The starting design is a helical minibinder of 64 residues, set against a DUF4279 domain-containing protein from Rubrivivax albus.

Target sequence: MLRLAGQAPRRCARLSSNVRPHTQMSSAAITEYTSSVALVILGESLDPASITSRLGMEPHESWMRGQLKRVGTNVHQWGGWKRFLPEALKAATVEEQLNYWIEELVPREEPLESIAGSGARCSLDVFVSSDAAWFKLSCEVNRSIAALPVSIEFTFWSSSSAALYLETQHHPSEQGAA

Starting binder: MEELYKEIEKDLLEALDNKDDMQSAYDVFDKIYRKYKSKGVDSDVAIKIIKELIKKYDLGGFIQ

Modelled complex:
């Protein structure tokens, strides 16, 4: 089980390239969704500078408990550290975006385990915006993420959610009919 | 249209200010969306404005 001969020297790089050629989607679904995946770490007494140092990664946003929020006048109740998906991957599929994070976090598993073990919540936050989306997560991606001390949180926002939220409303059609 | 944009902007920023750090900002976006739908705003218009505000304030780094 062990050391299978499968010691392919560039497995990770090849994995990234292999995902794109064969992912079969309807052309409408490929062109209709946008997505991103961010690494989010939250903790009641989290020190963002410590997270940066331990992971060797800079955040795009960070704050201490008690710090003023970026908008408004209230303070953060928890410390936070967030790193966003690179701009170059904004058009990539969800699986490609997750592969980026797997490649970044697998080498950092030990410090990430230590951060999570101290009580911090570590998650990969997946946001998808579409009227209809289809994407596949391969067995290899699932296995790789399961080996990391992170949760995955999916959020779906339908751009045509009128059908979901327009159950009983007469406002626009009644005004138009007048 | 400029008036609607400013109204949604004000509500969104206020709601984000009041959001708990453990709460998803997506709950805020959905609540704002539903508020303006109930006022008769077209769903595609409300969603487009919210997406523009997410981009304007760099909230697209995906939200706590």
């Amino acid at each position: 089980m062990l050391r299978l001969a499968g010691q392919a020297p560039r497995r990770c790089a090849r994995l990234s390239s292999n995902v794109r050629p064969h992912t079969q989607m309807s052309s409408a679904a490929i062109t209709e969704y946008t997505s991103s995946v961010a690494l989010v770490i939250l903790g009641e007494s989290l020190d963002p500078a410590s997270i940066t140092s331990r992971l060797g990664m800079e955040p795009h946003e960070s704050w201490m408990r008690g710090q003023l929020k970026r908008v408004g006048t209230n303070v953060h109740q928890w410390g936070g550290w967030k790193r966003f998906l690179p701009e170059a991957l904004k058009a990539a599929t969800v699986e490609e975006q997750l592969n980026y994070w797997i490649e970044e976090l697998v080498p950092r598993e030990e410090p990430l385990e230590s951060i999570a073990g101290s009580g911090a919540r570590c998650s990969l936050d997946v946001f998808v915006s579409s009227d209809a989306a289809w994407f596949k997560l391969s067995c290899e991606v699932n296995r790789s993420i399961a080996a990391l001390p992170v949760s995955i949180e999916f959020t779906f926002w339908s751009s045509s959610s009128a059908a979901l939220y327009l159950e009983t409303q007469h406002h626009p059609s009644e005004q138009g009919a007048a | 249209m400029e008036e609607l944009y400013k109204e949604i902007e004000k509500d969104l920023l206020e709601a984000l200010d009041n959001k708990d750090d453990m709460q998803s900002a997506y709950d805020v976006f959905d609540k704002i969306y539903r508020k303006y739908k109930s006022k008769g705003v077209d769903s595609d218009v409300a969603i487009k404005i919210i997406k523009e505000l997410i981009k304007k304030y760099d909230l697209g780094g995906f939200i706590q």

Every structure and binding outcome here is a computational prediction, and none has been measured.

The end of the binder's first helix and the loop after it lie along a target loop running from Lys69 to Trp78, with binder Asp17, Asn18, Lys19 and Asp21 supplying hydrogen bonds. Binder Met22 rests against target Leu42, Trp78 and Arg121. From the second helix, Tyr26 and Phe29 reach the target's strands around Trp157. Each mutant is built on the best design so far, the incumbent, and compared with it; mutations are always in the binder.

After Asp21→Ser, the binder is expected to show a large loss in affinity. In the loop after the first helix, Asp21 hydrogen-bonds to target His76 and to the backbone of target Gln77 and Trp78. The mutant has no reliable pose, perhaps because the short, neutral serine cannot span those partners.

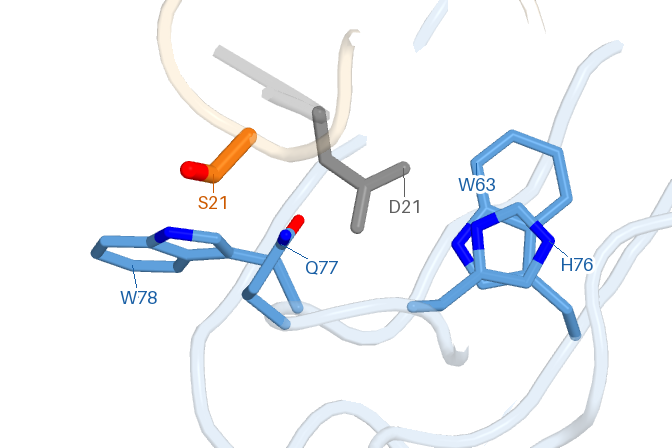
Asp21→Ser overlaid on the incumbent's pose, with the old side chain gray, the new one orange, and target Trp63, His76, Gln77 and Trp78 blue. Dashes in these pictures mark polar contacts in a single prediction; the description keeps to bonds found in a majority of the models.

With Tyr57→Ala, the binder may well bind less avidly, according to the prediction. Tyr57, in the third helix, hydrogen-bonds to target Arg70 through its backbone. Alanine could do the same, so that contact does not explain why the mutant's placement becomes uncertain.

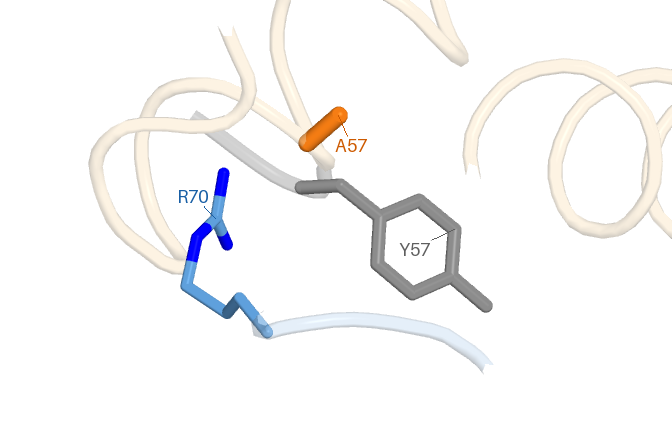
Tyr57→Ala overlaid on the incumbent's pose, beside target Arg70.

The Asp21→Pro mutant looks, as modelled, like a far worse binder than the incumbent. No convincing pose emerges. Proline restricts the backbone and, like serine, removes the carboxylate that engages target His76 through Trp78, the likely common cause.

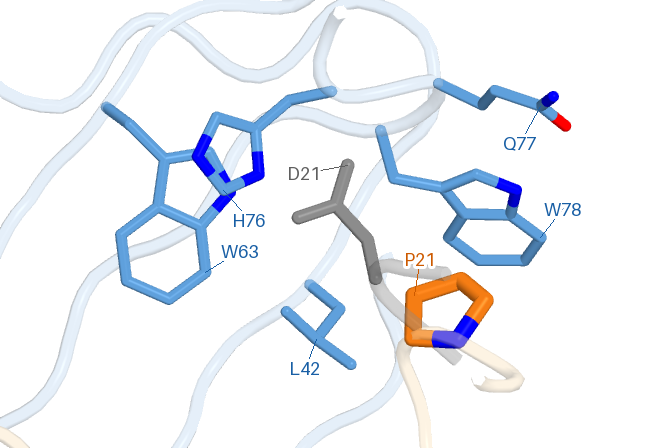
Asp21→Pro with target Trp63, His76, Gln77 and Trp78.

The Asp17→Glu substitution reduces predicted affinity. At the end of the first helix, Asp17 fits against target Gly72, Thr73 and Asn74, hydrogen-bonding to the backbone of the latter two. Glutamate keeps the charge but cannot be placed with confidence, which suggests that this turn has little room for an extra methylene.

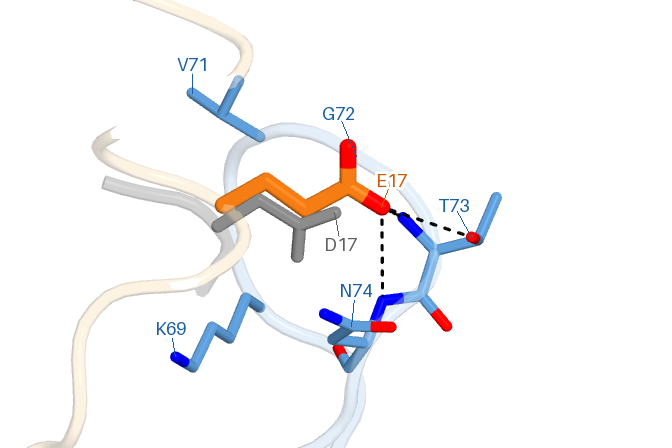
Asp17→Glu beside target Lys69 and Val71 through Asn74.

With Tyr33→Gln/Ile47→Phe in place, predicted binding rises. Tyr33, in the second helix, has no lasting contact, and Ile47, in the third, only grazes target Ser160. Now Gln33 hydrogen-bonds to target Trp157, and Phe47 lies against target Trp157, Ser158 and Ser159. The binder shifts, bringing its Lys51 and Ile54 onto the same tryptophan. Enclosing that large ring plausibly accounts for the gain, though neither mutation can be credited alone. Both are carried forward.

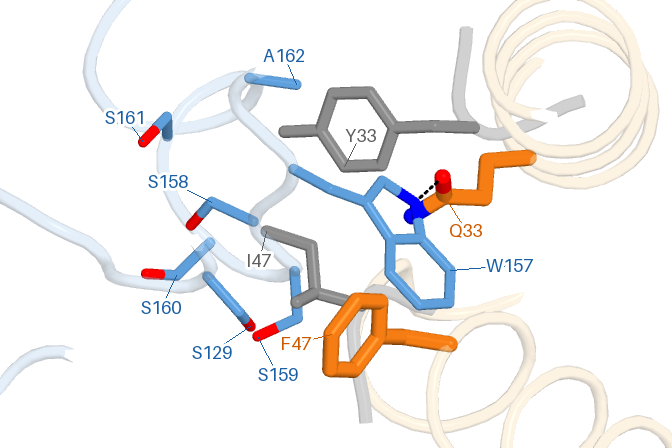
Tyr33→Gln/Ile47→Phe with target Trp157 through Ala162.

Applied to this binder, Met22→Trp is predicted to be neutral for binding. The loop methionine touches target Leu42, Trp78 and Arg121, whereas tryptophan, in a shifted pose, keeps only Trp78. Its broad ring may make up for the lost contacts, but the incumbent retains Met22.

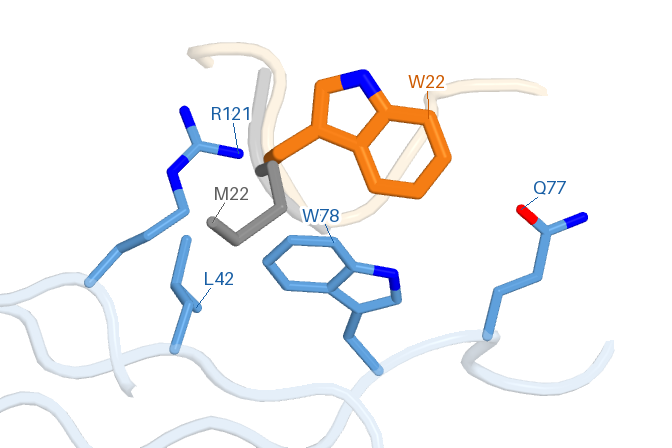
Met22→Trp with target Leu42, Trp78 and Arg121.

After Asp17→Gln/Asp20→Trp, the binder is expected to lose much of its affinity. Loop residue Asp20 only brushes target Gln77 and Trp78, while Asp17 is closely bonded to the target's turn. The mutant lacks a dependable pose. The glutamate result makes position 17 a suspect, although the bulky tryptophan may contribute.

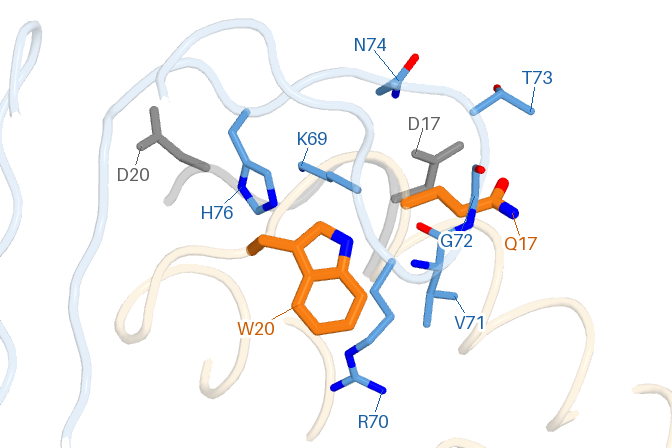
Asp17→Gln/Asp20→Trp overlaid on the incumbent's pose, with target Lys69 through Asn74 and His76.

With Asp17→Leu/Gln64→Leu, the modelled binder may well bind far less avidly. Leucine's side chain cannot replace the hydrogen bonds from Asp17 to the target backbone. The C-terminal Gln64 rests on target Phe84, but without a trustworthy pose we cannot tell what leucine does there or divide the blame.

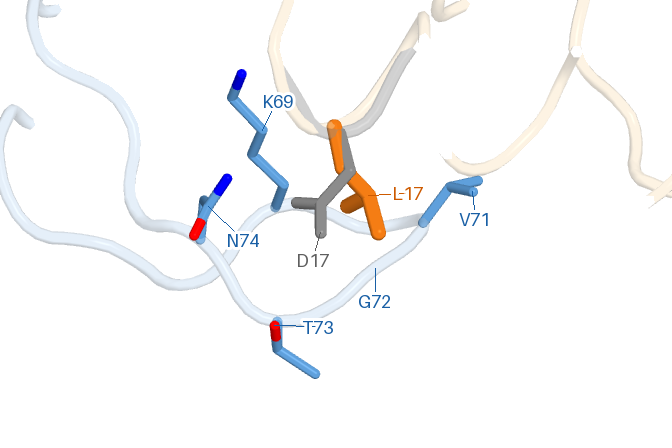
Asp17→Leu overlaid on the incumbent's pose, with target Lys69 and Val71 through Asn74.

The Lys19→Arg mutant looks like a better binder than the incumbent in the prediction. Either loop residue hydrogen-bonds through its backbone to target Lys69, so the local contact does not explain the gain. The differences lie elsewhere: binder Leu59 meets target Val71, binder Ile63 meets target Trp157, and binder Gln64 hydrogen-bonds to target Lys90. Arg19 joins the incumbent.

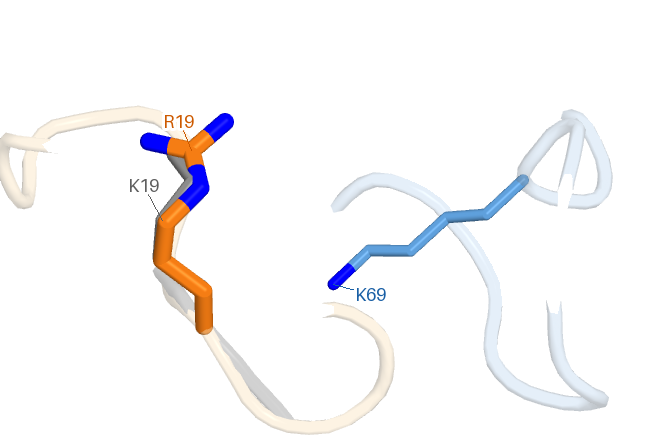
Lys19→Arg beside target Lys69.

The Tyr26→Met/Gln33→Leu double substitution sharply reduces computed affinity. In the second helix, Met26 still touches target Thr155 and Trp157, but Leu33 gives up glutamine's hydrogen bonds to target Trp157 and the Ser158 backbone. The binder moves, its Asp44 and Phe47 leaving target Ser159 and its Ile50 leaving target Trp157, while Phe47 picks up target Ser160. Gln33 may help hold this region in register, though its effect is not isolated.

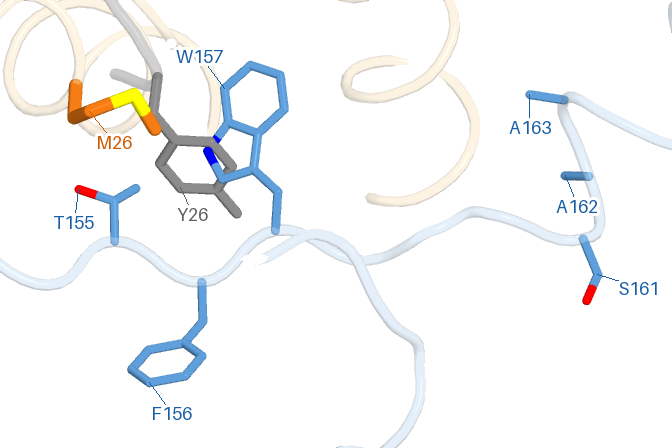
Tyr26→Met with target Thr155, Phe156, Trp157 and Ser161.

With Ile63→Leu in place, predicted binding stays level. Both isomers, in the fourth helix, sit against target Phe127 and Trp157, so this aromatic patch seems indifferent to where the side chain branches. Binder Leu59 loses target Val71 and binder Gln33 settles against target Trp157, to no net effect. Ile63 stays.

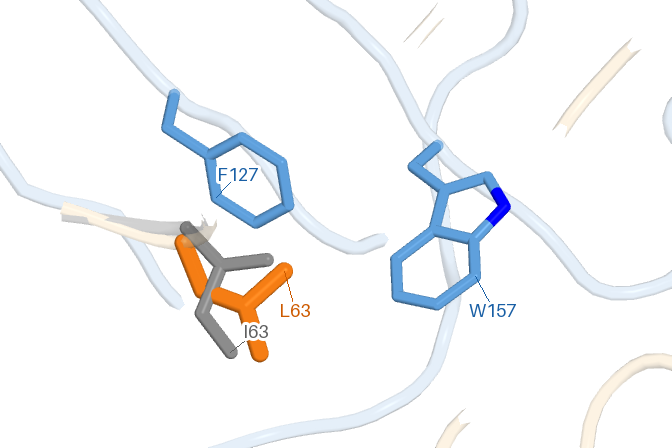
Ile63→Leu against target Phe127 and Trp157.

Applied to this binder, Gln64→Asn is predicted to be detrimental to binding. The shorter amide keeps target Phe84, adds contact with target Ala38, and trades a hydrogen bond to target Lys90 for one to target Ser36. The new contacts apparently do not compensate for glutamine's reach.

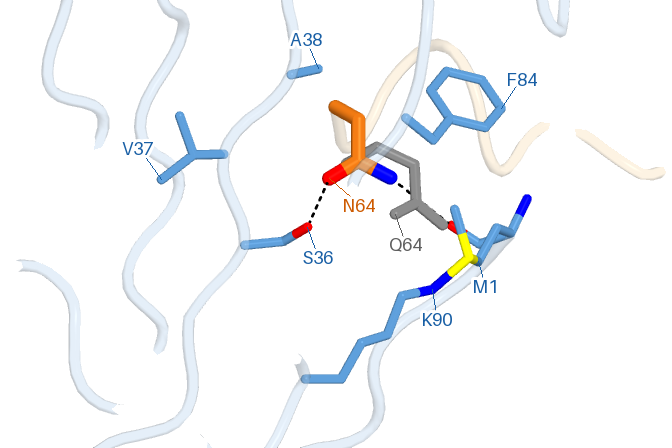
Gln64→Asn with target Ser36, Ala38, Phe84 and Lys90.

After Asp17→Asn, the binder is expected to show a steep drop in affinity. Asparagine preserves most local contacts, but a hydrogen bond to target Thr73 disappears, as do the contacts of binder Leu59, Ile63 and Gln64 that arrived with Arg19. Since glutamate keeps the charge, asparagine keeps the size, and both fare worse, the site probably needs the two properties together.

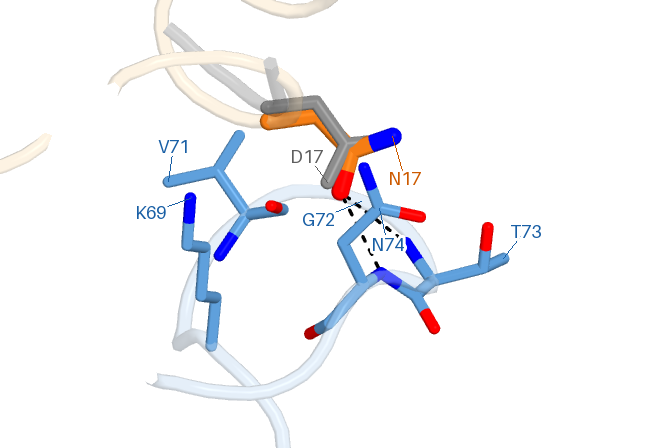
Asp17→Asn beside target Lys69, Gly72, Thr73 and Asn74.

With Asp17→Tyr/Arg34→Tyr, the binder may well bind much less avidly, the computation suggests. Arg34, in the second helix, has no stable contact to lose, and the mutant finds no clear pose. A large ring replacing the closely fitted Asp17 is the likelier cause, but the pair does not prove it.

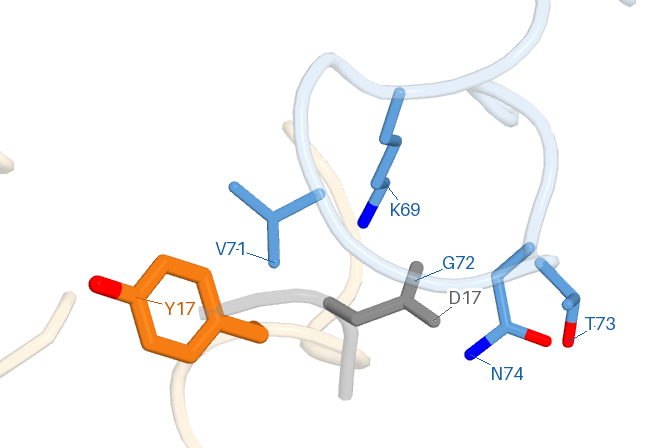
Asp17→Tyr with target Lys69 and Val71 through Asn74.

The Ser43→Leu/Gln64→Lys mutant looks like a much poorer binder when modelled. Ser43, in the third helix, skims target Ser159 and Ser160, and leucine makes no steady contact there. Lys64 keeps target Phe84 but puts a positive charge near target Lys90, where glutamine has a hydrogen bond. Repulsion is a reasonable inference, though other contacts also vanish, including the bond from binder Asp44 to target Ser159.

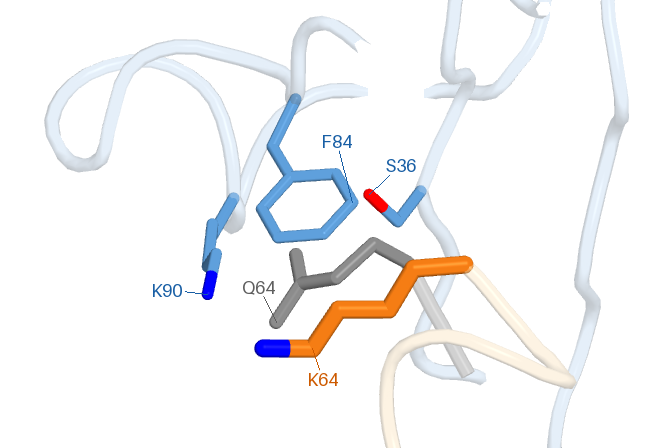
Gln64→Lys with target Ser36, Phe84 and Lys90.

The Asp30→Ala/Arg34→Ala double substitution enhances predicted affinity. Of these second-helix residues, Asp30 hardly reaches target Ser161 and Arg34 has no regular target partner. Both alanines lie against target Tyr165, and Ala34 also meets target Leu166. Binder Tyr26, Lys31 and Gln33 gain contacts with target Ser161, Tyr165 and Ala162, respectively. Small nonpolar side chains seem to let this target helix lie close, so trimming a surface can enlarge an interface. The pair enters the incumbent together.

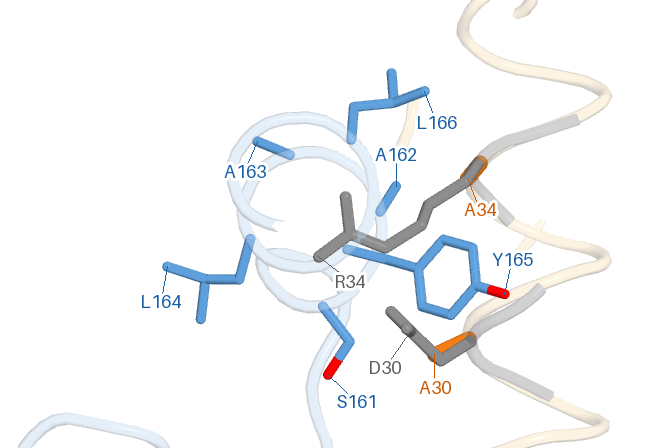
Asp30→Ala/Arg34→Ala with target Ser161 through Leu166.

With Lys31→Gln in place, computed binding falls. Both side chains touch target Tyr165 from the second helix, leaving no obvious local explanation. Farther away, binder Gln64 loses the hydrogen bond it makes to target Ser36 in the incumbent.

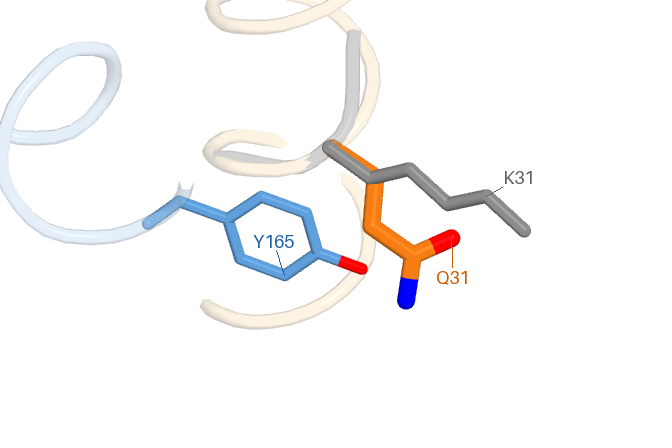
Lys31→Gln beside target Tyr165.

Applied to the present incumbent, Gln64→Asn is predicted to be strongly detrimental to binding. Glutamine here hydrogen-bonds to target Ser36 and rests on target Phe84. Asparagine loses both, instead touching target Ala38 and forming backbone-mediated hydrogen bonds with target Lys82 and Asp125. Length again appears to matter, and the cost of one mutation evidently depends on the design around it.

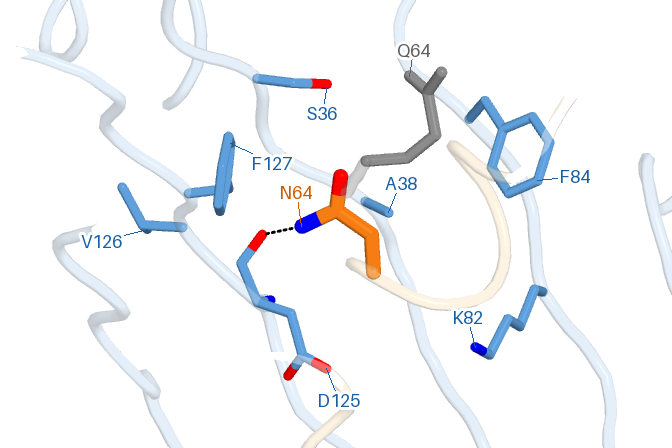
Gln64→Asn with target Ser36, Ala38, Lys82, Phe84 and Asp125.

The best design overall carries Lys19→Arg/Asp30→Ala/Tyr33→Gln/Arg34→Ala/Ile47→Phe. Its interface is modelled with confidence, and it is predicted to bind far better than the starting design.

Final binder: MEELYKEIEKDLLEALDNRDDMQSAYDVFAKIQAKYKSKGVDSDVAFKIIKELIKKYDLGGFIQ

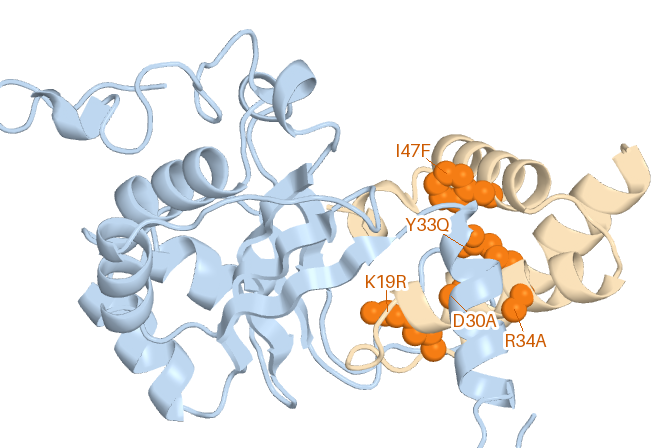
The final complex, with the target pale blue, the binder pale orange, and side chains that differ from the start as orange spheres.

Along the target loop from Lys69 to Trp78, the predictions favor short carboxylates that can bond to exposed backbone: aspartate at binder positions 17 and 21. Nearby, arginine is preferred to lysine at 19, and 22 accepts methionine or tryptophan. Around target Trp157 they favor a largely hydrophobic enclosure of binder Tyr26, Phe29, Phe47, Ile50, Ile54 and isoleucine or leucine at 63, with Gln33 adding hydrogen bonds. Facing target Tyr165 and Leu166, they favor alanines at binder positions 30 and 34, with Lys31 retained. At the binder's C terminus they favor glutamine, which reaches target Ser36 and Phe84.

The binder changes to avoid, on these predictions, are altering the length or charge of Asp17, removing the carboxylate of Asp21, cutting Tyr57 back to alanine, replacing Tyr26 and Gln33 together with nonpolar side chains, shortening Gln64 and, probably, placing a positive charge beside target Lys90.